The starting design is an 82-residue minibinder that lays two helices against a STAS/SEC14 domain-containing protein from Anaerolineae. All structures and binding outcomes here are computed predictions, not experimental measurements.

Target: MSCIIDVMTWVSAEDLMPYLIDWFIPDQVIYACYSGEFTEDELRMSLRTLIDMVDSSSSPYVHIIADTGDVTKPVPPQKVLKISREVGSHERTGWNLILRERSTLVKMGVAFGSTLIKSKIRSFDTLEDAEQFLRKIDETLSWDNVNRAVVARS

Starting binder: DEEEKEEEELEKLEMLAKLFEKEVKKLEKKAEAGEKEEAEEEVKFVQAALKEFEKELEKAKGADEIKKRIERLKKRLDKIMQ

This is the structural model for those sequences.
Amino acid sequence: MSCIIDVMTWVSAEDLMPYLIDWFIPDQVIYACYSGEFTEDELRMSLRTLIDMVDSSSSPYVHIIADTGDVTKPVPPQKVLKISREVGSHERTGWNLILRERSTLVKMGVAFGSTLIKSKIRSFDTLEDAEQFLRKIDETLSWDNVNRAVVARS
Amino acid sequence: DEEEKEEEELEKLEMLAKLFEKEVKKLEKKAEAGEKEEAEEEVKFVQAALKEFEKELEKAKGADEIKKRIERLKKRLDKIMQ
């Protein structure tokens, strides 16, 4: 009887974190899901985590899928830019694929970056569309190794 | 060819200019509704982006009308911040 209660206690609130970051394709593609109210400190931590994961990979480039559709209170876009410059980025970071973004200002920023400065950033409504894009632009990806469980946990 | 490529690039720049105008209109509505302080960070973001857009437009052929459009957008944003 007590063992069952202890197991239930160990299922804590850890699944309520404002983001979940894990490999979508091991060593090649990261999936980051953001949700709820998101603070500047949490943004800094998530960006640092992404850099560390890219650094740990031996792939020539590591792509990032970032799902923002469940964010209810985002960090303002201008602060996102400030924090991103503060934290920096890894030189082997590949494409940034933004999923389900609700802010038209952010979508404009994505269009600006991709059109004018040829930044490797795109916005998609669905994961399927982002996957189709990845298959097109990087034929080295090992899709047999895809870990779809990371999407289900989000 | 060169002529088709130049036309496609100009269409992309035009579409981007329309996106900027849409966002400026939204920011003007926020200011009119008394939400000027809440819009301040977004205005600064768009202002910085328009400055970079203007630099790239100086390199583009046939972008004179887009340049004029961007200059008007910059003035509209300045008015919001006054």
């Amino acid at each position: 009887m007590s063992c069952i209660i202890d197991v239930m206690t160990w299922v804590s609130a850890e699944d309520l974190m404002p983001y979940l970051i894990d490999w979508f394709i091991p060593d090649q593609v990261i999936y980051a899901c953001y949700s709820g109210e998101f603070t500047e400190d949490e943004l800094r931590m998530s960006l640092r985590t992404l850099i560390d994961m890219v650094d740990s990979s031996s792939s020539p480039y590591v792509h990032i899928i970032a799902d923002t559709g469940d964010v209810t209170k985002p960090v303002p876009p201008q602060k996102v830019l400030k924090i991103s410059r503060e934290v920096g980025s890894h030189e082997r970071t590949g494409w940034n694929l933004i999923l389900r973004e609700r802010s038209t200002l952010v979508k404009m920023g994505v269009a600006f970056g991709s059109t004018l400065i040829k930044s490797k950033i795109r916005s998609f409504d669905t994961l399927e569309d982002a996957e189709q894009f990845l298959r097109k632009i990087d034929e080295t990806l090992s899709w047999d190794n895809v870990n779809r469980a990371v999407v289900a946990r989000s | 060819d060169e002529e088709e490529k130049e036309e496609e690039e100009l269409e992309k720049l035009e579409m981007l200019a329309k996106l900027f105008e849409k966002e400026v209109k939204k920011l003007e509505k926020k200011a009119e509704a008394g939400e000027k302080e809440e819009a301040e960070e977004e205005v600064k973001f768009v202002q910085a982006a328009l400055k970079e857009f203007e630099k790239e437009l100086e390199k583009a052929k046939g972008a004179d009308e887009i340049k004029k459009r961007i200059e008007r957008l910059k003035k509209r944003l300045d008015k919001i911040m006054q």

The site centres on a largely hydrophobic helical stretch of the target, from T104 to L116. On binder helix 1, L16 and F20 lie against it, while E23 and K26 hydrogen-bond to target T104. On helix 2, F45 reaches target P77, Q78 and L81, E52 meets target F112, and F53 and E56 rest on target L116. Each step mutates the binder and is compared with the parent sequence, the best design so far.

## Step 1: A49L

A49L is predicted to be strongly favorable for binding. The alanine only grazes target F112, whereas leucine packs against the ring, probably filling a gap. Binder F53 also gains contact with that ring. The mutation is carried forward.

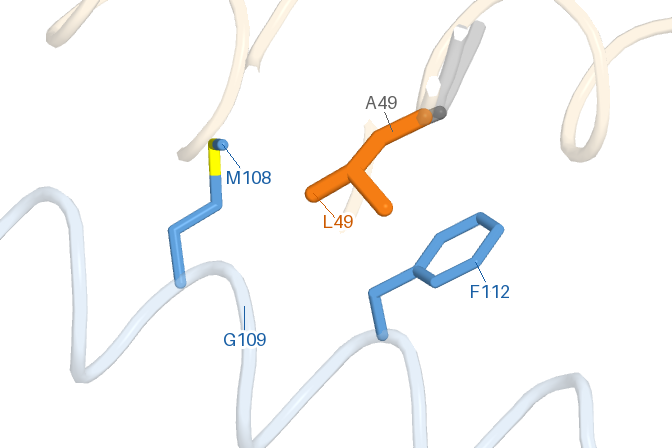
A49L beside target M108, G109 and F112, with the old side chain gray, the new one orange and target residues blue. Throughout, dashed lines are the polar contacts of just the one model drawn; the text follows the consensus of the predictions, so the two can differ.

## Step 2: E23M and F45W

With E23M and F45W, the binder is expected to bind far worse. No reliable pose emerges. Methionine cannot replace the glutamate's hydrogen bonds, and tryptophan may crowd target P77, Q78 and L81, but either could be responsible.

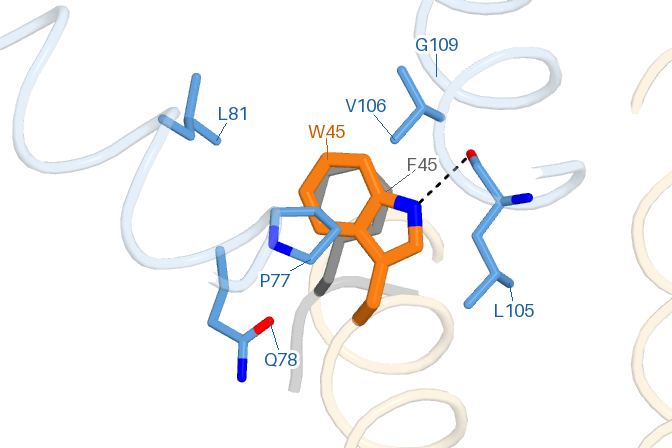
F45W beside target P77, Q78, L81 and L105.

## Step 3: E23I

The modelled effect of E23I is strongly detrimental. Isoleucine still touches target L105 and M108 but loses the hydrogen bonds to T104 and the L105 backbone. Binder K26 loses its hydrogen bond too. Packing alone seems insufficient here.

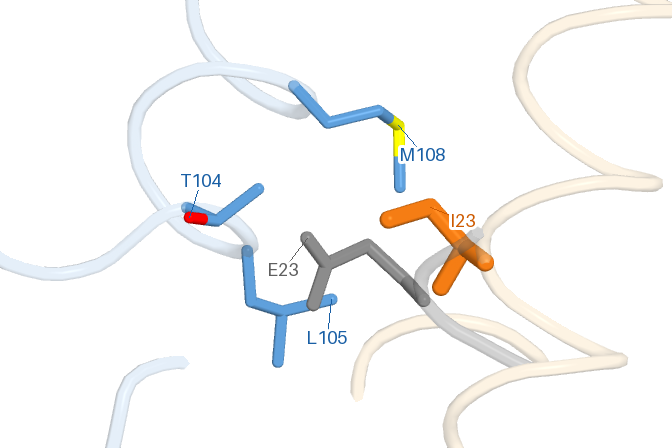
E23I beside target T104, L105 and M108.

## Step 4: A48T and F53I

A48T with F53I is computed to be very unfavorable. In the parent sequence, A48 brushes target Q78 and F53 covers target F112 and L116. Losing the ring could cost packing, though the variant's placement is too uncertain to tell.

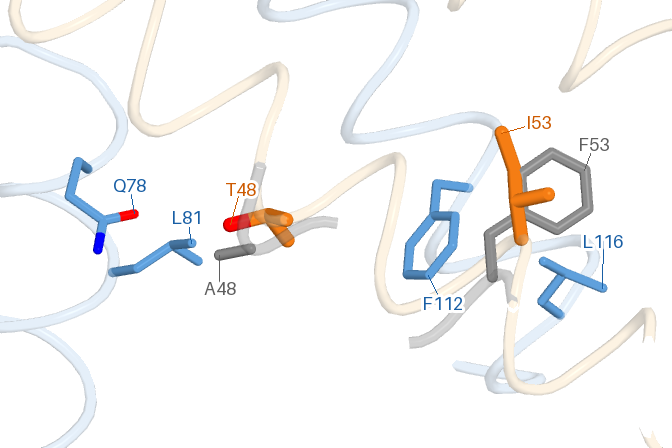
A48T and F53I, laid onto the earlier pose, near target Q78, L81, F112 and L116.

## Step 5: L49M

As for L49M, predicted binding ends up worse. Methionine keeps target F112 and adds M108 and G109, while binder K12 loses target T115. The wider reach does not help, perhaps because the branched, less flexible leucine fits better.

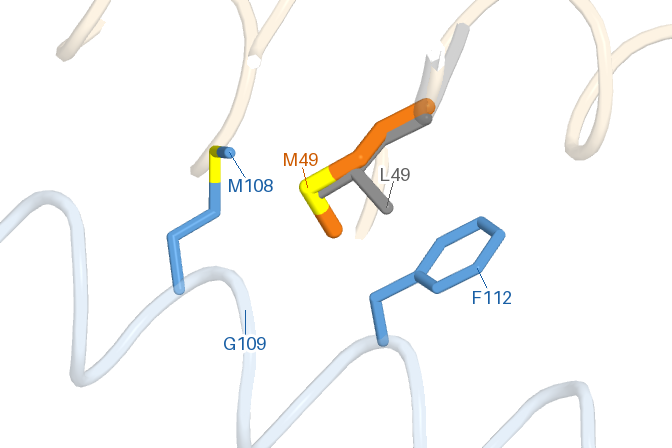
L49M beside target M108, G109 and F112.

## Step 6: L16A and L19A

The expected effect of L16A with L19A is detrimental. Binder L16 spans target A111, F112, T115 and L116, whereas alanine scarcely reaches L116. Binder L19 has little contact to lose, so position 16 is the likelier cause, although binder E23 also lets go of target T104.

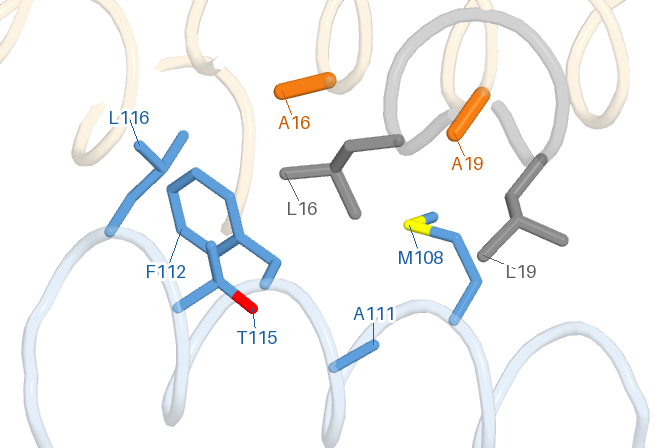
L16A and L19A near target M108, A111, F112, T115 and L116.

## Step 7: D1N and E52V

D1N with E52V is favorable in the prediction. Position 1 makes no lasting target contact, and valine meets target F112 as the glutamate does. A nonpolar neighbour plausibly suits that ring better, though neither mutation is tested alone. Both enter the parent sequence.

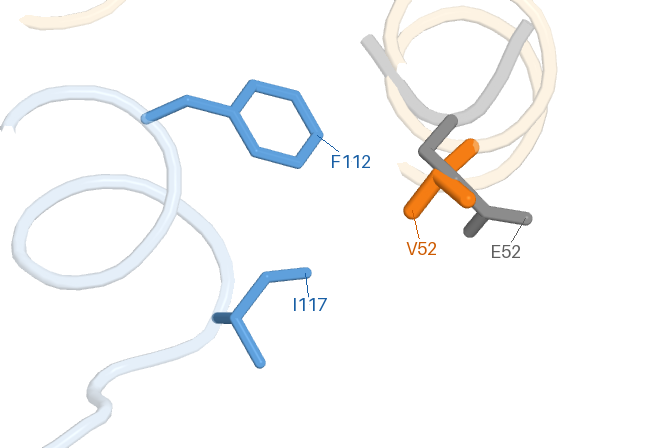
E52V beside target F112 and I117.

## Step 8: E42F and L49S

With E42F and L49S, modelled binding is far worse, and the complex has no dependable arrangement. The original side chains contact target L105 and F112, respectively. Small, polar serine probably gives up the leucine's packing, but the new phenylalanine may also interfere.

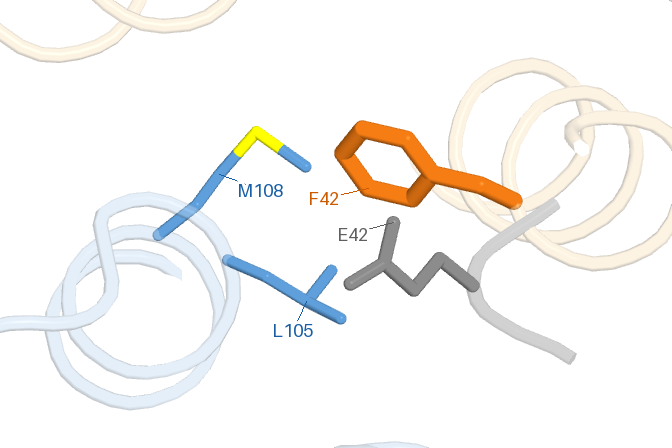
E42F beside target L105 and M108.

## Step 9: N1S and L16Y

The computed effect of N1S with L16Y is severely detrimental. Position 1 stays out of the interface. Tyrosine keeps target A111 and F112 and adds hydrogen bonds to T115 and the A111 backbone. However, binder E23 loses target T104, and binder E9 loses its salt bridge to target K118, suggesting that the larger ring displaces helix 1.

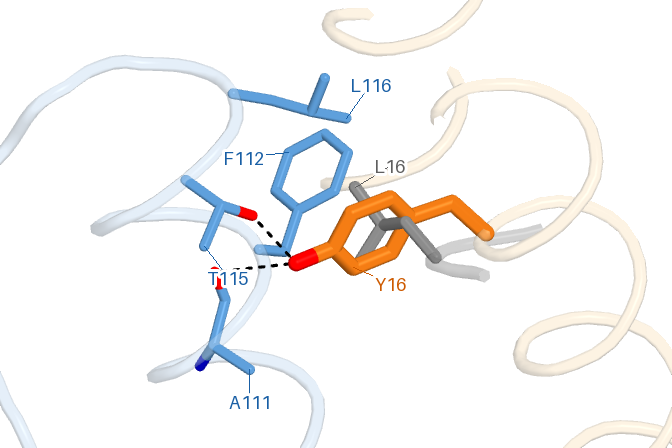
L16Y beside target A111, F112, T115 and L116.

## Step 10: K44E and E54L

K44E with E54L has essentially no predicted effect. Position 44 touches target Q78 with either charge, and position 54 has no steady partner on the target. A salt bridge appears between binder E41 and target K79 without evident benefit, and the parent sequence stays.

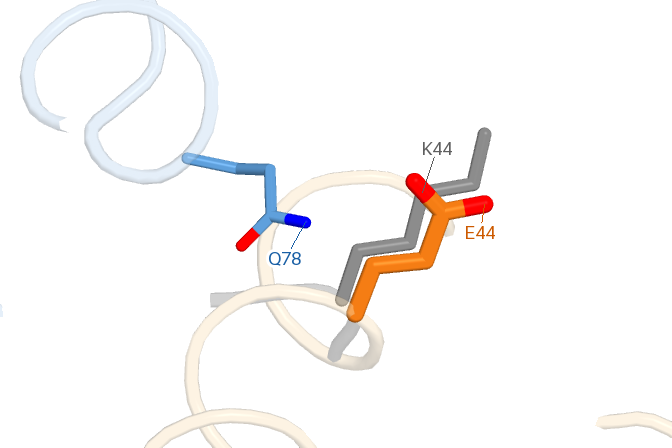
K44E beside target Q78.

## Step 11: L16V and V46E

As for L16V with V46E, the binder is expected to bind much worse, and it cannot be placed with confidence. Valine may fall short of target A111 and F112, while glutamate brings a charge near the hydrophobic target residues L105 and M108, which binder V46 only skims.

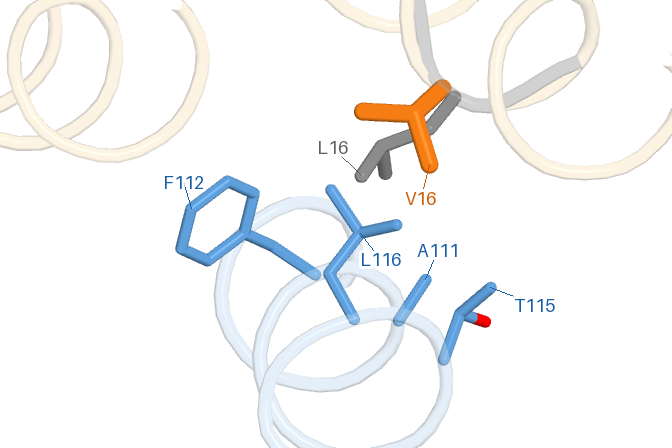
L16V beside target A111, F112, T115 and L116.

## Step 12: K26N

The modelled effect of K26N is neutral. Asparagine loses the lysine's hydrogen bond and hardly reaches target T104, so that bond appears dispensable. The parent sequence keeps its lysine.

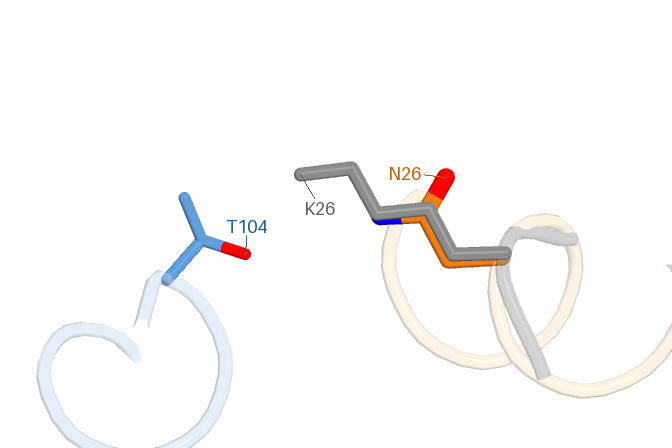
K26N beside target T104.

## Step 13: K12H and E23H

K12H with E23H is predicted to be highly unfavorable. Position 12 remains marginal against target T115, and H23 still hydrogen-bonds to target T104, but the bond to the target L105 backbone goes. That may matter, as may the lost salt bridge from binder E9 to target K118.

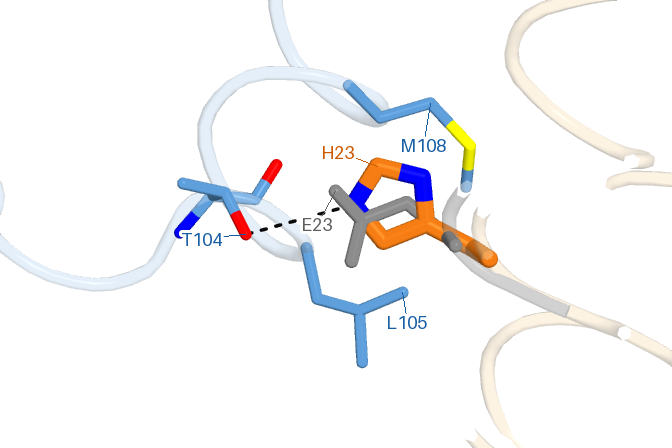
E23H beside target T104, L105 and M108.

## Step 14: F20W and E23D

With F20W and E23D, computed binding ends up far worse, leaving no trustworthy pose to inspect. Tryptophan may be too large for the phenylalanine's place on target M108 and F112, and aspartate may be too short to reproduce the glutamate's hydrogen bonds.

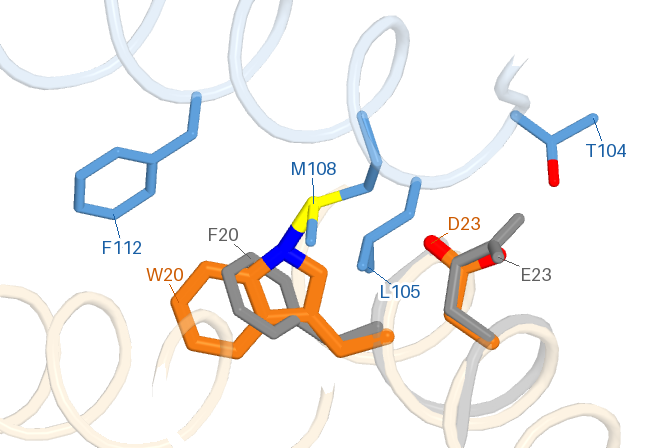
F20W and E23D near target T104, L105, M108 and F112.

## Step 15: L16K and F53H

The predicted effect of L16K with F53H is strongly detrimental. Lysine retains target A111 and F112, while histidine keeps F112 but loses L116. Binder E23 also parts from target T104. Both mutations bring polarity to a hydrophobic surface, a likely penalty.

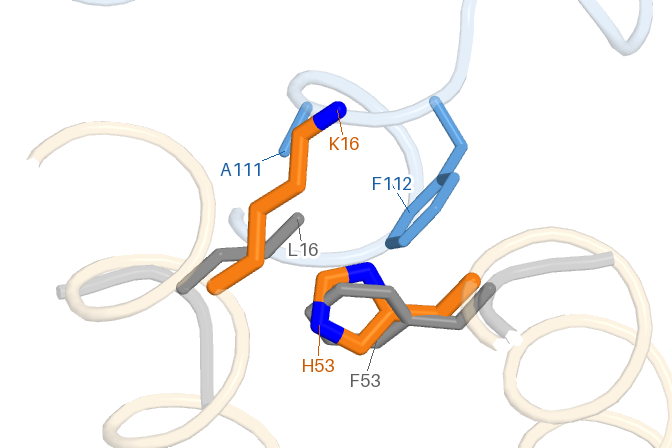
L16K and F53H near target A111 and F112, with the old binder laid onto the new pose.

## Step 16: L27I and E56F

L27I with E56F is computed to be favorable. Position 27 has no stable target contact. At 56, a ring replaces a charged side chain against target L116, plausibly a better match, and binder L13 and L16 regain contact with that leucine. The contributions are not separated, and both mutations are kept.

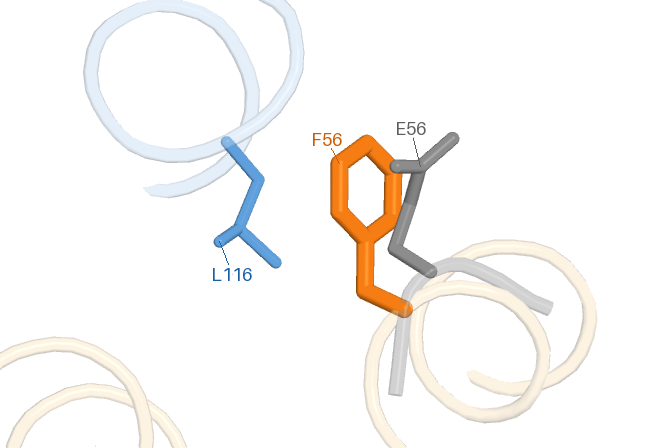
E56F beside target L116.

## Step 17: L49P and F56L

As for L49P with F56L, expected binding is far worse, with no well-defined pose. Proline probably distorts helix 2 just where it meets target F112, obscuring whatever the smaller leucine does at target L116.

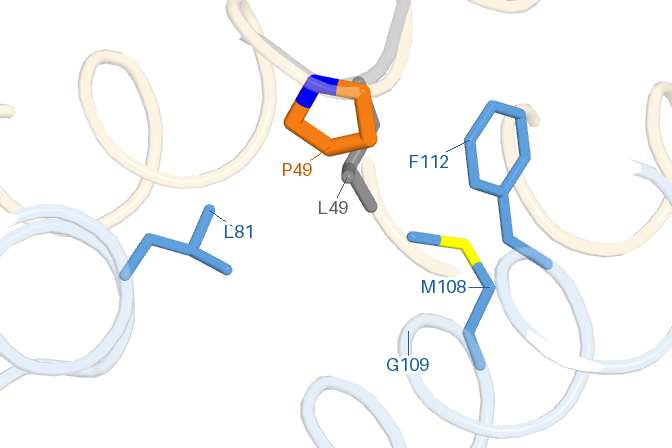
L49P, laid onto the earlier pose, near target L81, M108, G109 and F112.

## Step 18: E23S

The modelled effect of E23S is detrimental. Serine makes neither of the glutamate's hydrogen bonds and only grazes target L105 and M108. Polarity without reach appears inadequate.

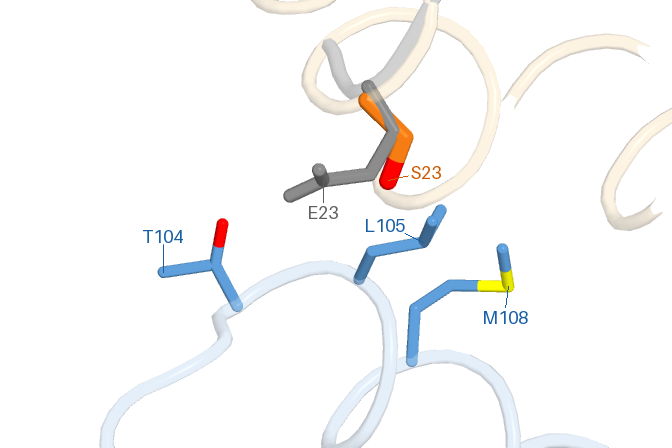
E23S beside target T104, L105 and M108.

## Step 19: E23A and V52I

E23A with V52I is very unfavorable in the prediction. Isoleucine preserves the valine's contact with target F112, whereas alanine forfeits the hydrogen bonds and most of the packing around target T104 and L105. Position 23 is the likelier cause, though it is not isolated.

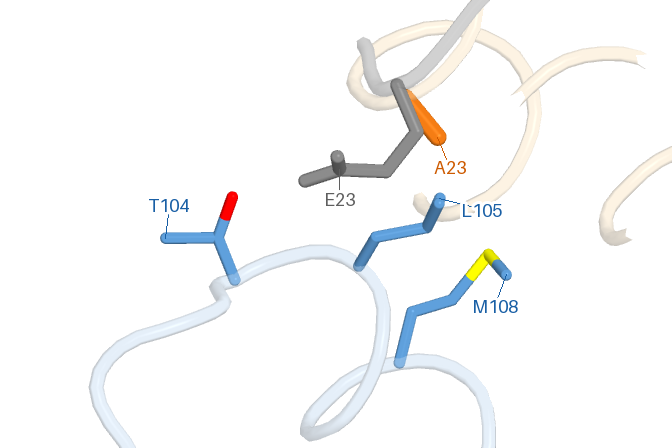
E23A beside target T104, L105 and M108.

## The best design and what the target wants

The best design comes from step 16. It carries D1N, L27I, A49L, E52V and E56F, has a confidently modelled interface, and is predicted to bind far better than the start.

Final binder: NEEEKEEEELEKLEMLAKLFEKEVKKIEKKAEAGEKEEAEEEVKFVQALLKVFEKFLEKAKGADEIKKRIERLKKRLDKIMQ

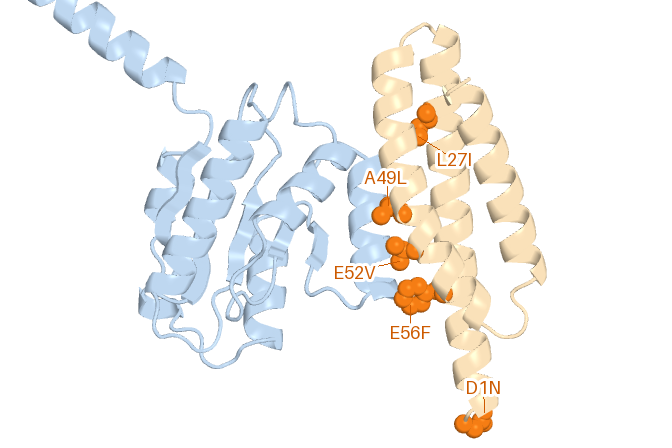
The final complex, with the target pale blue, the binder pale orange and side chains that differ from the start as orange spheres.

The predictions favor nonpolar cover over target F112 and L116. Leucine at binder position 49 has the clearest support, outperforming both alanine and methionine. Valine at 52 and phenylalanine at 56 fit the same pattern, although each arrives with a second mutation. Binder L16, F20, F45 and F53 complete the hydrophobic face, and every variant replacing one fares worse, always as part of a pair.

At the polar edge, the predictions favor glutamate at binder position 23, which lies along target M108 while hydrogen-bonding to T104 and the L105 backbone. No replacement tried matches it, whereas binder positions 26, 44 and 54 tolerate the changes made. The results argue against shrinking or enlarging the central side chains once they fit, adding charge to the hydrophobic face, or putting proline in an interface helix. Extra contacts alone do not ensure better predicted binding.